The target is the NTF2-related export protein from Neoptera.

Target sequence: MSFYQMMRTQIDTACTTAEAFTKLYYESVDKKRHQMARLYMDNGLLVWNGNGANGKDDIQKFFQELPRTEHTLTTLDAQPIVDDAVATQLTFLIQVSGTVRLSGAPMKPFQQTFMITAQGDKWKIVSDCFRLQDGLF

Starting minibinder: MRRRYRRLKVIKFESLSDVLERVRRLRSEGYRFRVYDPMFVNGFLFFVVNYRRNGERPRSVAYYFKASEEEKERLLAELRRLVREQRR

This is the structural model for those sequences.
Amino acid sequence: MSFYQMMRTQIDTACTTAEAFTKLYYESVDKKRHQMARLYMDNGLLVWNGNGANGKDDIQKFFQELPRTEHTLTTLDAQPIVDDAVATQLTFLIQVSGTVRLSGAPMKPFQQTFMITAQGDKWKIVSDCFRLQDGLF
Amino acid sequence: MRRRYRRLKVIKFESLSDVLERVRRLRSEGYRFRVYDPMFVNGFLFFVVNYRRNGERPRSVAYYFKASEEEKERLLAELRRLVREQRR
């Protein structure tokens, strides 16, 4: 199977992959927070409602300090990125919208953008931006 | 119940000027925007815009281009200006 045909196969599965990844992600952040760092690249970046955390250790600390969450997804969109920006690794850009309830607060709309890349048989987050509003502005 | 999948359009641009031309054209065609936080990956700035027009479902598109932090700030300033000009 040629490299081109393998890429087309992965492109055709981008939405299926994104669904599986986001199910794991939100189950983890809502119910299994000790596992959050495993989802990120060693040098992964999180920006959570304007608050940055760089690298697995800072990201894990951030999530352990975040109030308990319950996410409900409304939309999920995904696309592979095939470009110098992501080198040769199979990489997907994923956009999620939905609602989240933080403990002690009303339910709020959120959006989240992930860039995930294939590393062996796992998907890892390169960059992650979360915001509690209907966008930056 | 089955989740509906949607393809996110991703469009590469060569410069800030090209990105601004695209978003200004969308504005001139009557689209209103919501802009999501940008992210840098390997010197490329990625950002998502949700756009809508009366009678149409909202759509999202991701734009990206090789950019500096200064160009990010210029982009966000112009996008904020365009969003402020929208009537709601």

Every structure and every shift in binding described here is computed rather than measured.

With Tyr5Arg/Lys12Arg/Arg34Ile, binding is expected to increase over the starting design, making this mutant the baseline. The binder's Arg12 forms salt bridges with target Asp83 and Asp84, where lysine reached only Asp83. That broader pairing may outweigh two losses: position 5 lets go of target Cys15 and Glu19, and position 34 gives up its salt bridge to target Asp134.

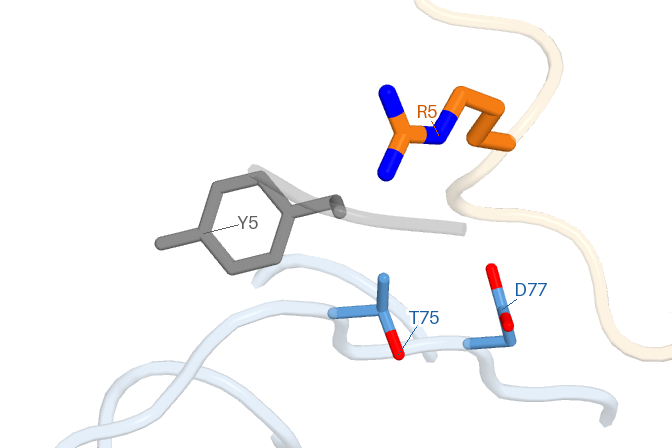
Tyr5Arg with the old binder laid onto the new pose, showing the old side chain in gray, the new in orange, and target Thr75 and Asp77 in blue. Here and below, any dashes link polar atoms that lie close in one sampled model; the text follows the consensus of the predictions, so the two can differ.

When Arg7His/Tyr64Arg is introduced, predicted binding is greatly weakened, and the baseline stays. The binder's Tyr64 had hydrogen-bonded to target Asp83 and rested against Ala85. Losing that ring may matter, but the mutant cannot be placed reliably enough to tell.

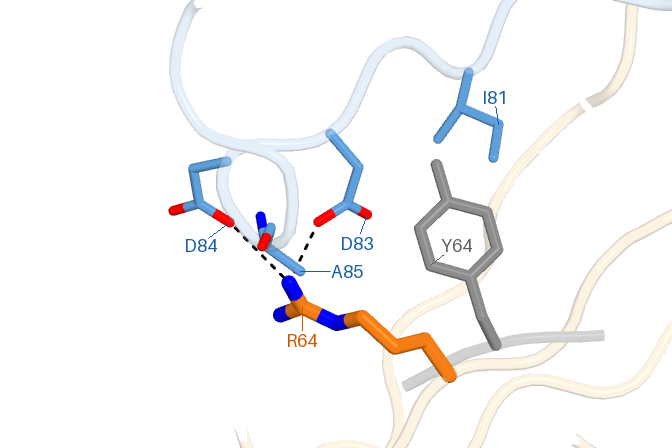
Tyr64Arg beside target Ile81, Asp83, Asp84 and Ala85.

Modelled binding after Met1Leu/Arg7Gly is stronger, and both changes are kept. In the binder's N-terminal loop, position 7 trades contact with target Ile11 for a backbone hydrogen bond to Asp77, while the binder's Leu8 shifts from target Ala78 to Gln79. Glycine's flexibility may let the loop settle differently. The new Leu1 only grazes target Thr74.

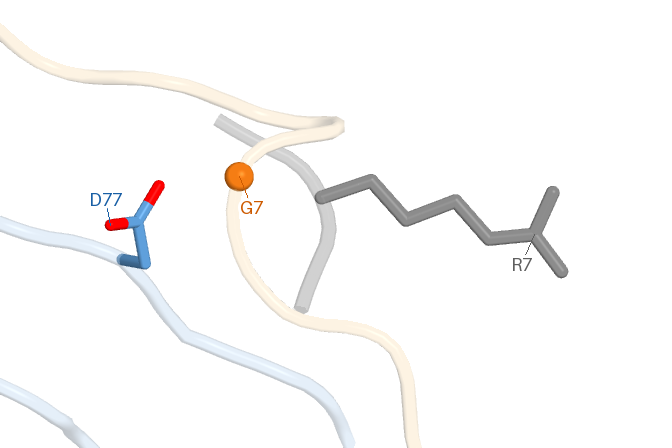
Arg7Gly near target Asp77, with the old binder laid onto the new pose.

Computationally, Asp37Glu/Phe46Leu/Arg80Lys compares very unfavorably with the baseline. The binder's Glu37 keeps the salt bridge to target Arg131, and its Lys80 still meets target Phe137. The likelier culprit is position 46, where phenylalanine spanned target Ile81, Ala85 and Met115 but the smaller leucine reaches only Leu93.

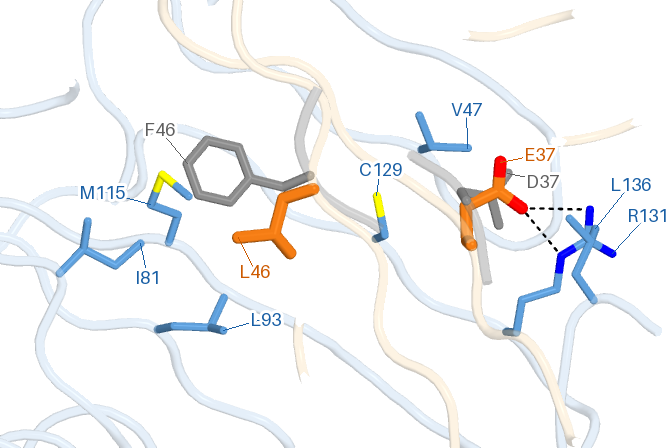
Asp37Glu and Phe46Leu among target residues including Ile81, Leu93, Met115 and Arg131.

With Val35Gly/Phe44Tyr, binding is expected to fall sharply. Val35, on the binder's second strand, made backbone hydrogen bonds to target Leu136 and Phe137 and lay against the latter's ring. Glycine, a poor strand former, loses all of this, and a hydrogen bond from the new Tyr44 to target Asp84 apparently cannot compensate.

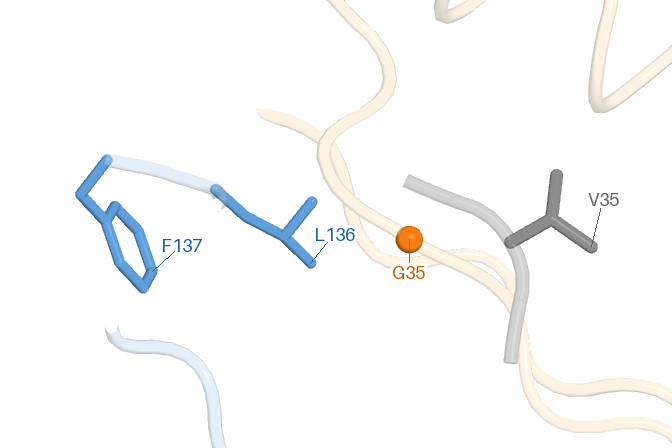
Val35Gly beside target Leu136 and Phe137.

Introducing Arg12Lys/Ile34Arg/Tyr36Phe weakens predicted binding. The binder's Lys12 loses the salt bridge to target Asp84, and the restored Arg34 finds the backbone of target Gln133 instead of Asp134. The ring at binder position 36 keeps its contacts, so suspicion falls mainly on the two reversions.

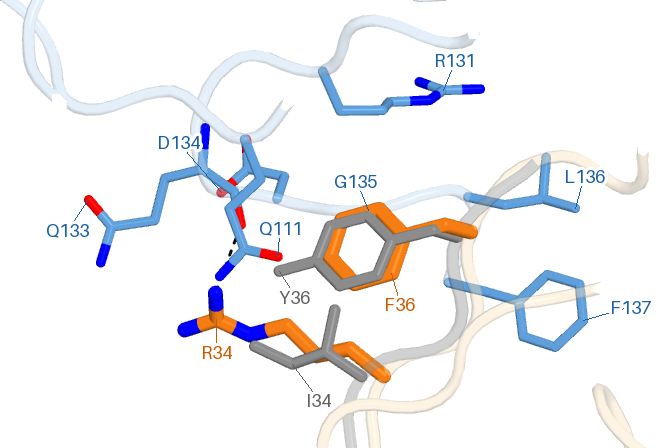
Tyr36Phe and Ile34Arg near target Gln111, Arg131 and Gln133 through Phe137.

Binding after Val35Gly/Asp37Thr is predicted to be weaker. The binder again loses its backbone pairing with the target's tail. Its Thr37 hydrogen-bonds to target Gln111 and Thr113 but, being neutral, cannot keep the salt bridge to Arg131.

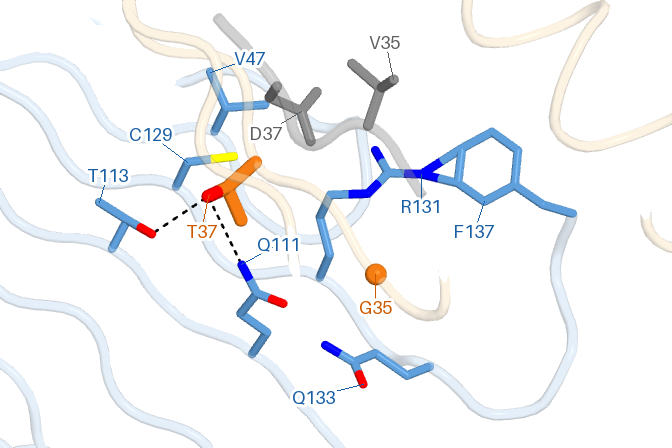
Asp37Thr and Val35Gly with target residues including Gln111, Thr113, Arg131 and Phe137.

In the calculations, the Leu1Val/Leu8Ile mutant binds comparably to the baseline and is not kept. The binder's Val1 picks up target Leu73, while its Ile8 swaps target Gln79 for Gln95. The loop also loses two backbone hydrogen bonds, so gains and losses may cancel.

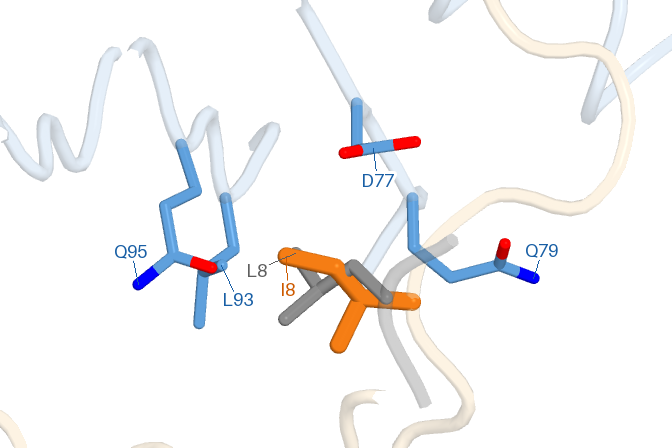
Leu8Ile among target Asp77, Gln79, Leu93 and Gln95.

With Pro58Glu/Arg84Glu, binding is expected to increase, and this mutant becomes the baseline. Neither position has a lasting target contact before or after, so there is no direct explanation. Elsewhere, the binder's Arg3 settles against target Leu73 and Leu76, and its Arg4 pairs with the backbone of target Thr74.

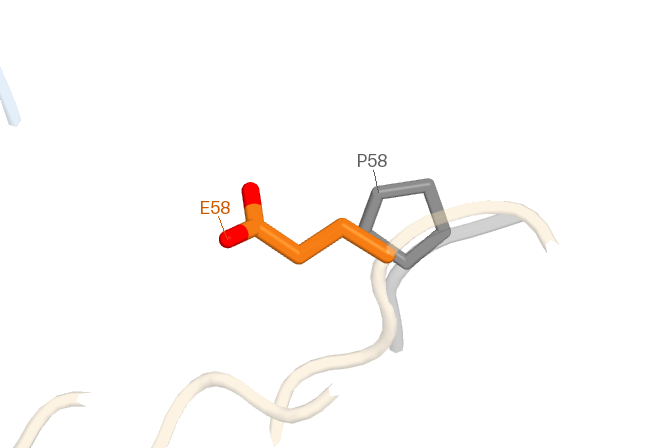
Pro58Glu, with no target residue close enough to draw.

When Tyr36Leu/Asp37Thr/Val83Ala is introduced, predicted binding is essentially unchanged, and the baseline stays. The salt bridge to target Arg131 disappears, so it seems dispensable in this setting. The binder's Leu36 takes over from its Val35 in bonding to the backbone of target Leu136, which may cushion the losses.

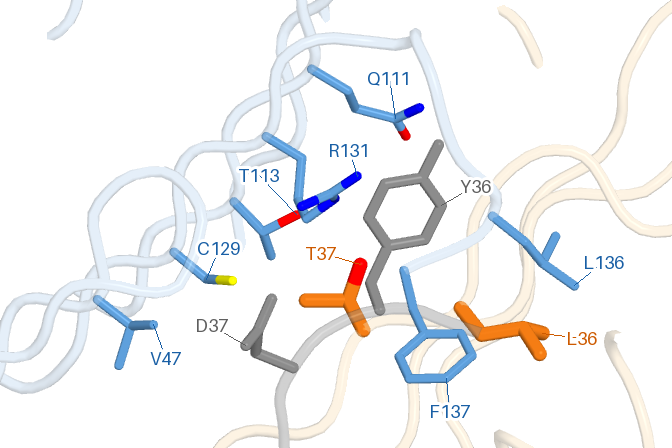
Tyr36Leu and Asp37Thr with target residues including Cys129, Arg131 and Leu136.

Computed binding after Arg2Glu/Asp37Thr is weaker. Binder position 2 only brushes the target either way. The bridge to target Arg131 goes again, as does the bond from the binder's Val35 to target Leu136, this time with no leucine at position 36 to step in.

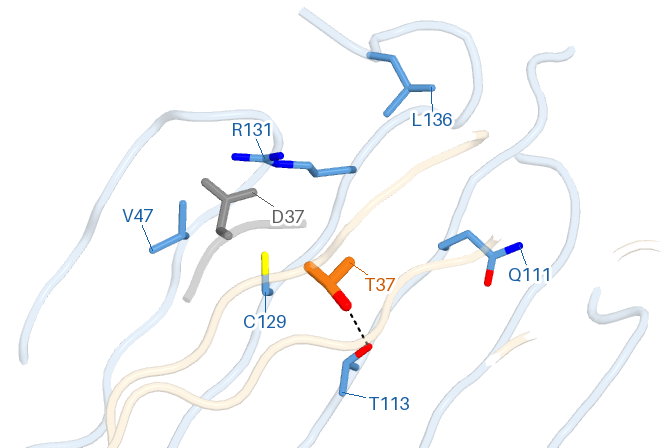
Asp37Thr with target residues including Thr113, Cys129 and Arg131.

Computationally, Pro38Glu/Phe44Tyr binds less well than the baseline. The new Tyr44 hydrogen-bonds to target Asp84, but the binder's Val35 loosens its hold on target Leu136 and Phe137. The rigid proline, though hardly in contact itself, may help position the neighboring strand.

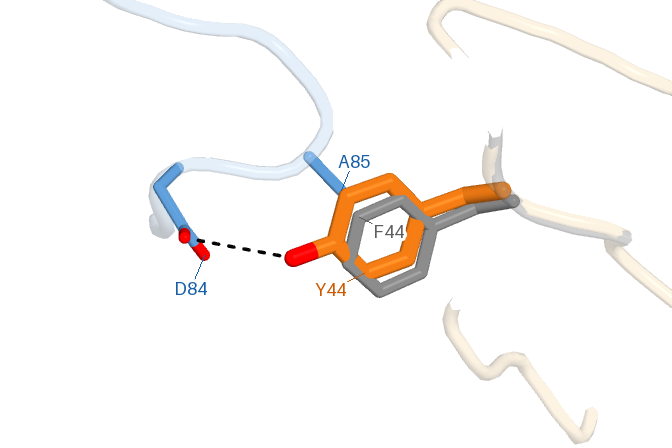
Phe44Tyr beside target Asp84 and Ala85.

With Val35Gly/Asp37Gln, binding is expected to drop far below the baseline. The binder's Gln37 exchanges the salt bridge for hydrogen bonds to target Gln111 and Thr113, and its Gly35 holds nothing. The whole binder shifts, shedding contacts with target Leu73, Thr74 and Leu76.

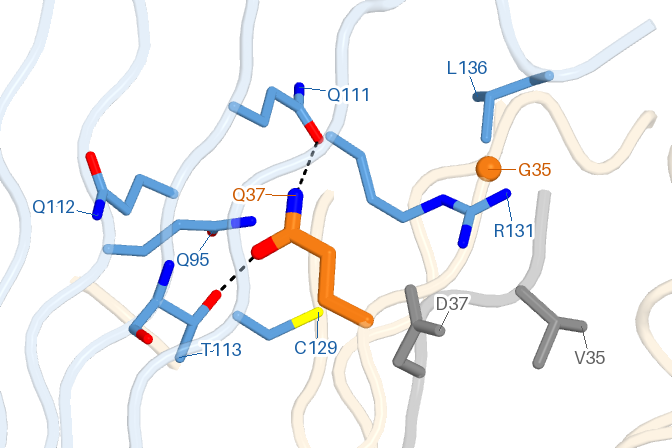
Asp37Gln and Val35Gly with target residues including Gln111, Thr113, Arg131 and Leu136.

Bringing in Arg6Phe/Leu8Gln weakens modelled binding. The binder's Phe6 lies against target Ile11 and Cys15, abandoning hydrogen bonds to Asp77 and Gln111. Its polar Gln8 keeps the backbone bond to target Gln79 but loses leucine's packing against Gln79 and Gln95. Either loss could loosen the loop.

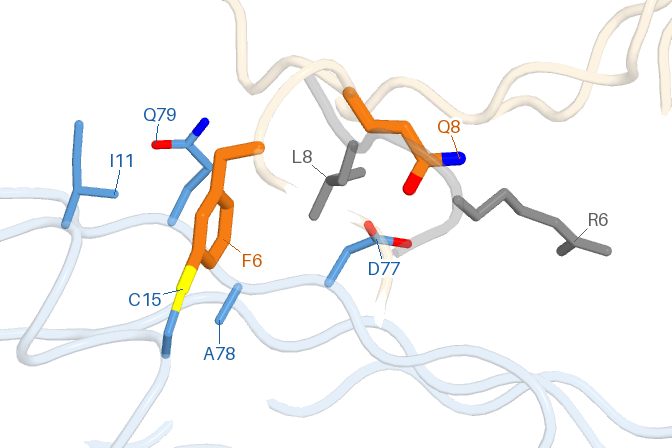
Arg6Phe and Leu8Gln near target Ile11, Cys15 and Asp77 through Gln79, with the old binder laid onto the new pose.

Predicted binding after Arg4Lys/Leu8Met is about the same, so neither change is kept. The binder's Met8 retains the backbone bond to target Gln79 and reaches Leu93, as suits a flexible hydrophobic side chain. That may offset position 4, which now rests against target Thr75 in place of its earlier backbone pairing.

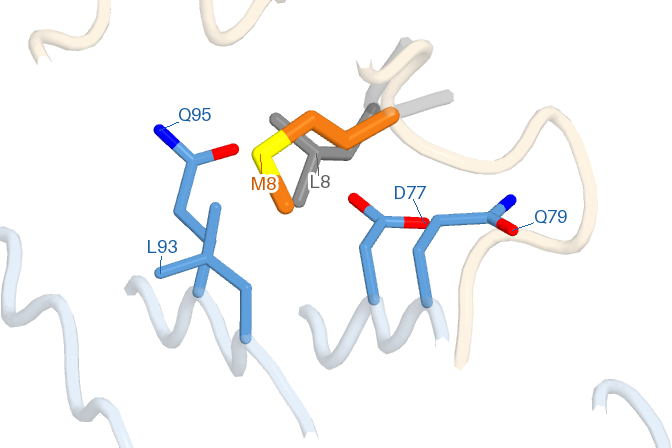
Leu8Met among target Asp77, Gln79, Leu93 and Gln95.

In the calculations, Arg3Gln/Val10Leu compares favorably with the baseline and replaces it. The binder's Gln3 lies along target Leu73, Thr74 and Thr75, while the longer Leu10 on its first strand adds hydrophobic contact with target Ile81. Either could account for the gain.

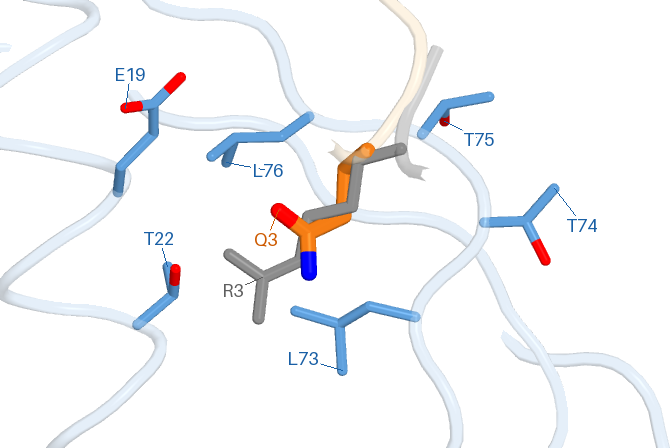
Arg3Gln near target Glu19, Thr22 and Leu73 through Leu76.

With Ile34Thr/Leu79Thr, binding is expected to decrease steeply. Leu79, on the binder's second helix, touched target Phe137, and the short, polar threonine does not. The binder's Val35 also loses both backbone bonds to the tail, suggesting that packing and pairing support each other.

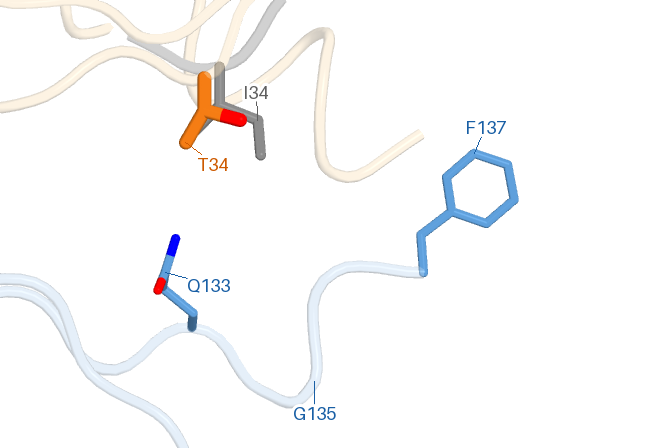
Ile34Thr near target Gln133, Gly135 and Phe137.

When Val35Gly/Val83Ala is introduced, predicted binding is much weakened. Both binder valines pressed against target Phe137, and neither replacement does. Alanine at 83 still reached that ring in an earlier mutant that held level, so the glycine is the stronger suspect.

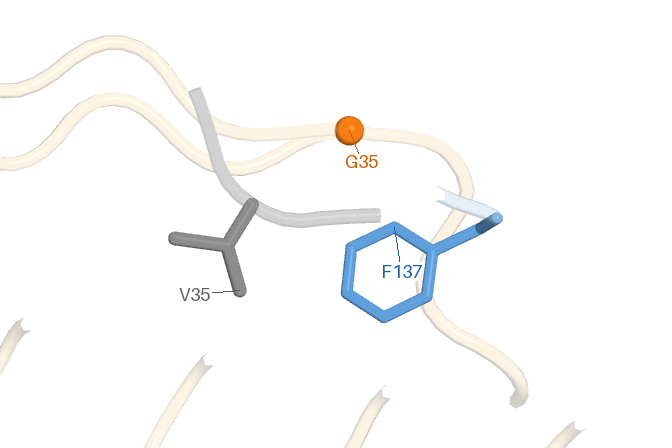
Val35Gly beside target Phe137.

Modelled binding after Arg12Gln/Phe44Leu is far weaker. The binder's neutral Gln12 cannot form salt bridges with target Asp83 and Asp84, and its Leu44 keeps target Ala85 but loses Asp84. The binder shifts position, plausibly because its grip on this acidic loop has slackened.

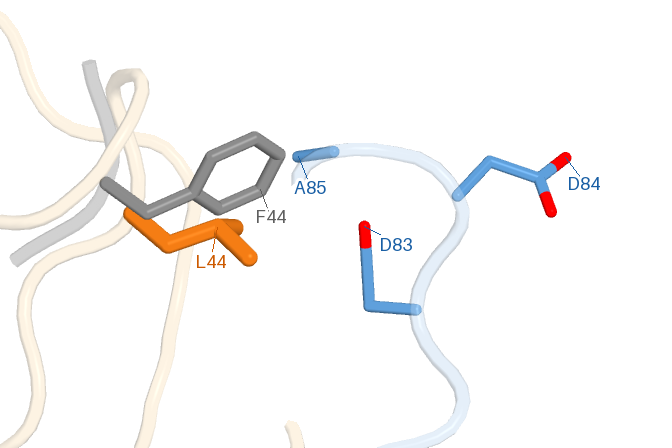
Phe44Leu beside target Asp83, Asp84 and Ala85.

The best design overall carries Met1Leu/Arg3Gln/Tyr5Arg/Arg7Gly/Val10Leu/Lys12Arg/Arg34Ile/Pro58Glu/Arg84Glu. It is predicted to bind far better than the start, with a confidently modelled interface.

Final sequence: LRQRRRGLKLIRFESLSDVLERVRRLRSEGYRFIVYDPMFVNGFLFFVVNYRRNGERERSVAYYFKASEEEKERLLAELRRLVEEQRR

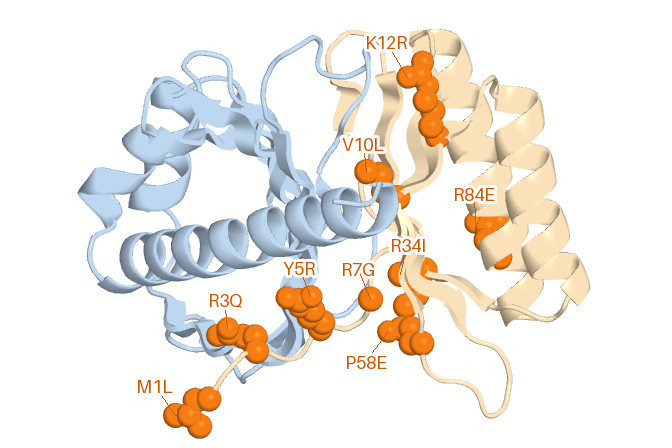
The final complex, with the target in pale blue, the binder in pale orange and side chains that differ from the start as orange spheres.

The predictions favor a binder that holds the target's C-terminal tail. The binder's Val35 pairs with the backbone of target Leu136 and Phe137, while its Leu76, Leu79, Arg80 and Val83 gather around that terminal ring. At the target's Asp83 and Asp84, they favor arginine at binder position 12, supported by the aromatic Phe44 and Tyr64. The binder's hydrophobic Met39, Val41 and Phe46 cover target Met115, though the first two were never varied, and its Asp37 offers a seemingly useful but replaceable salt bridge to target Arg131.

Along target residues 73 to 79, the predictions favor a loop that makes backbone hydrogen bonds, with glutamine at binder position 3, glycine at 7 and a hydrophobic side chain at 8, followed by leucine at 10. They disfavor mutants that put glycine at 35, remove the charge at 12, strip the rings from 44, 46 or 64, or make 79 small and polar. Because every change came with others, these preferences are inferences, and the most consistent is to avoid glycine at 35.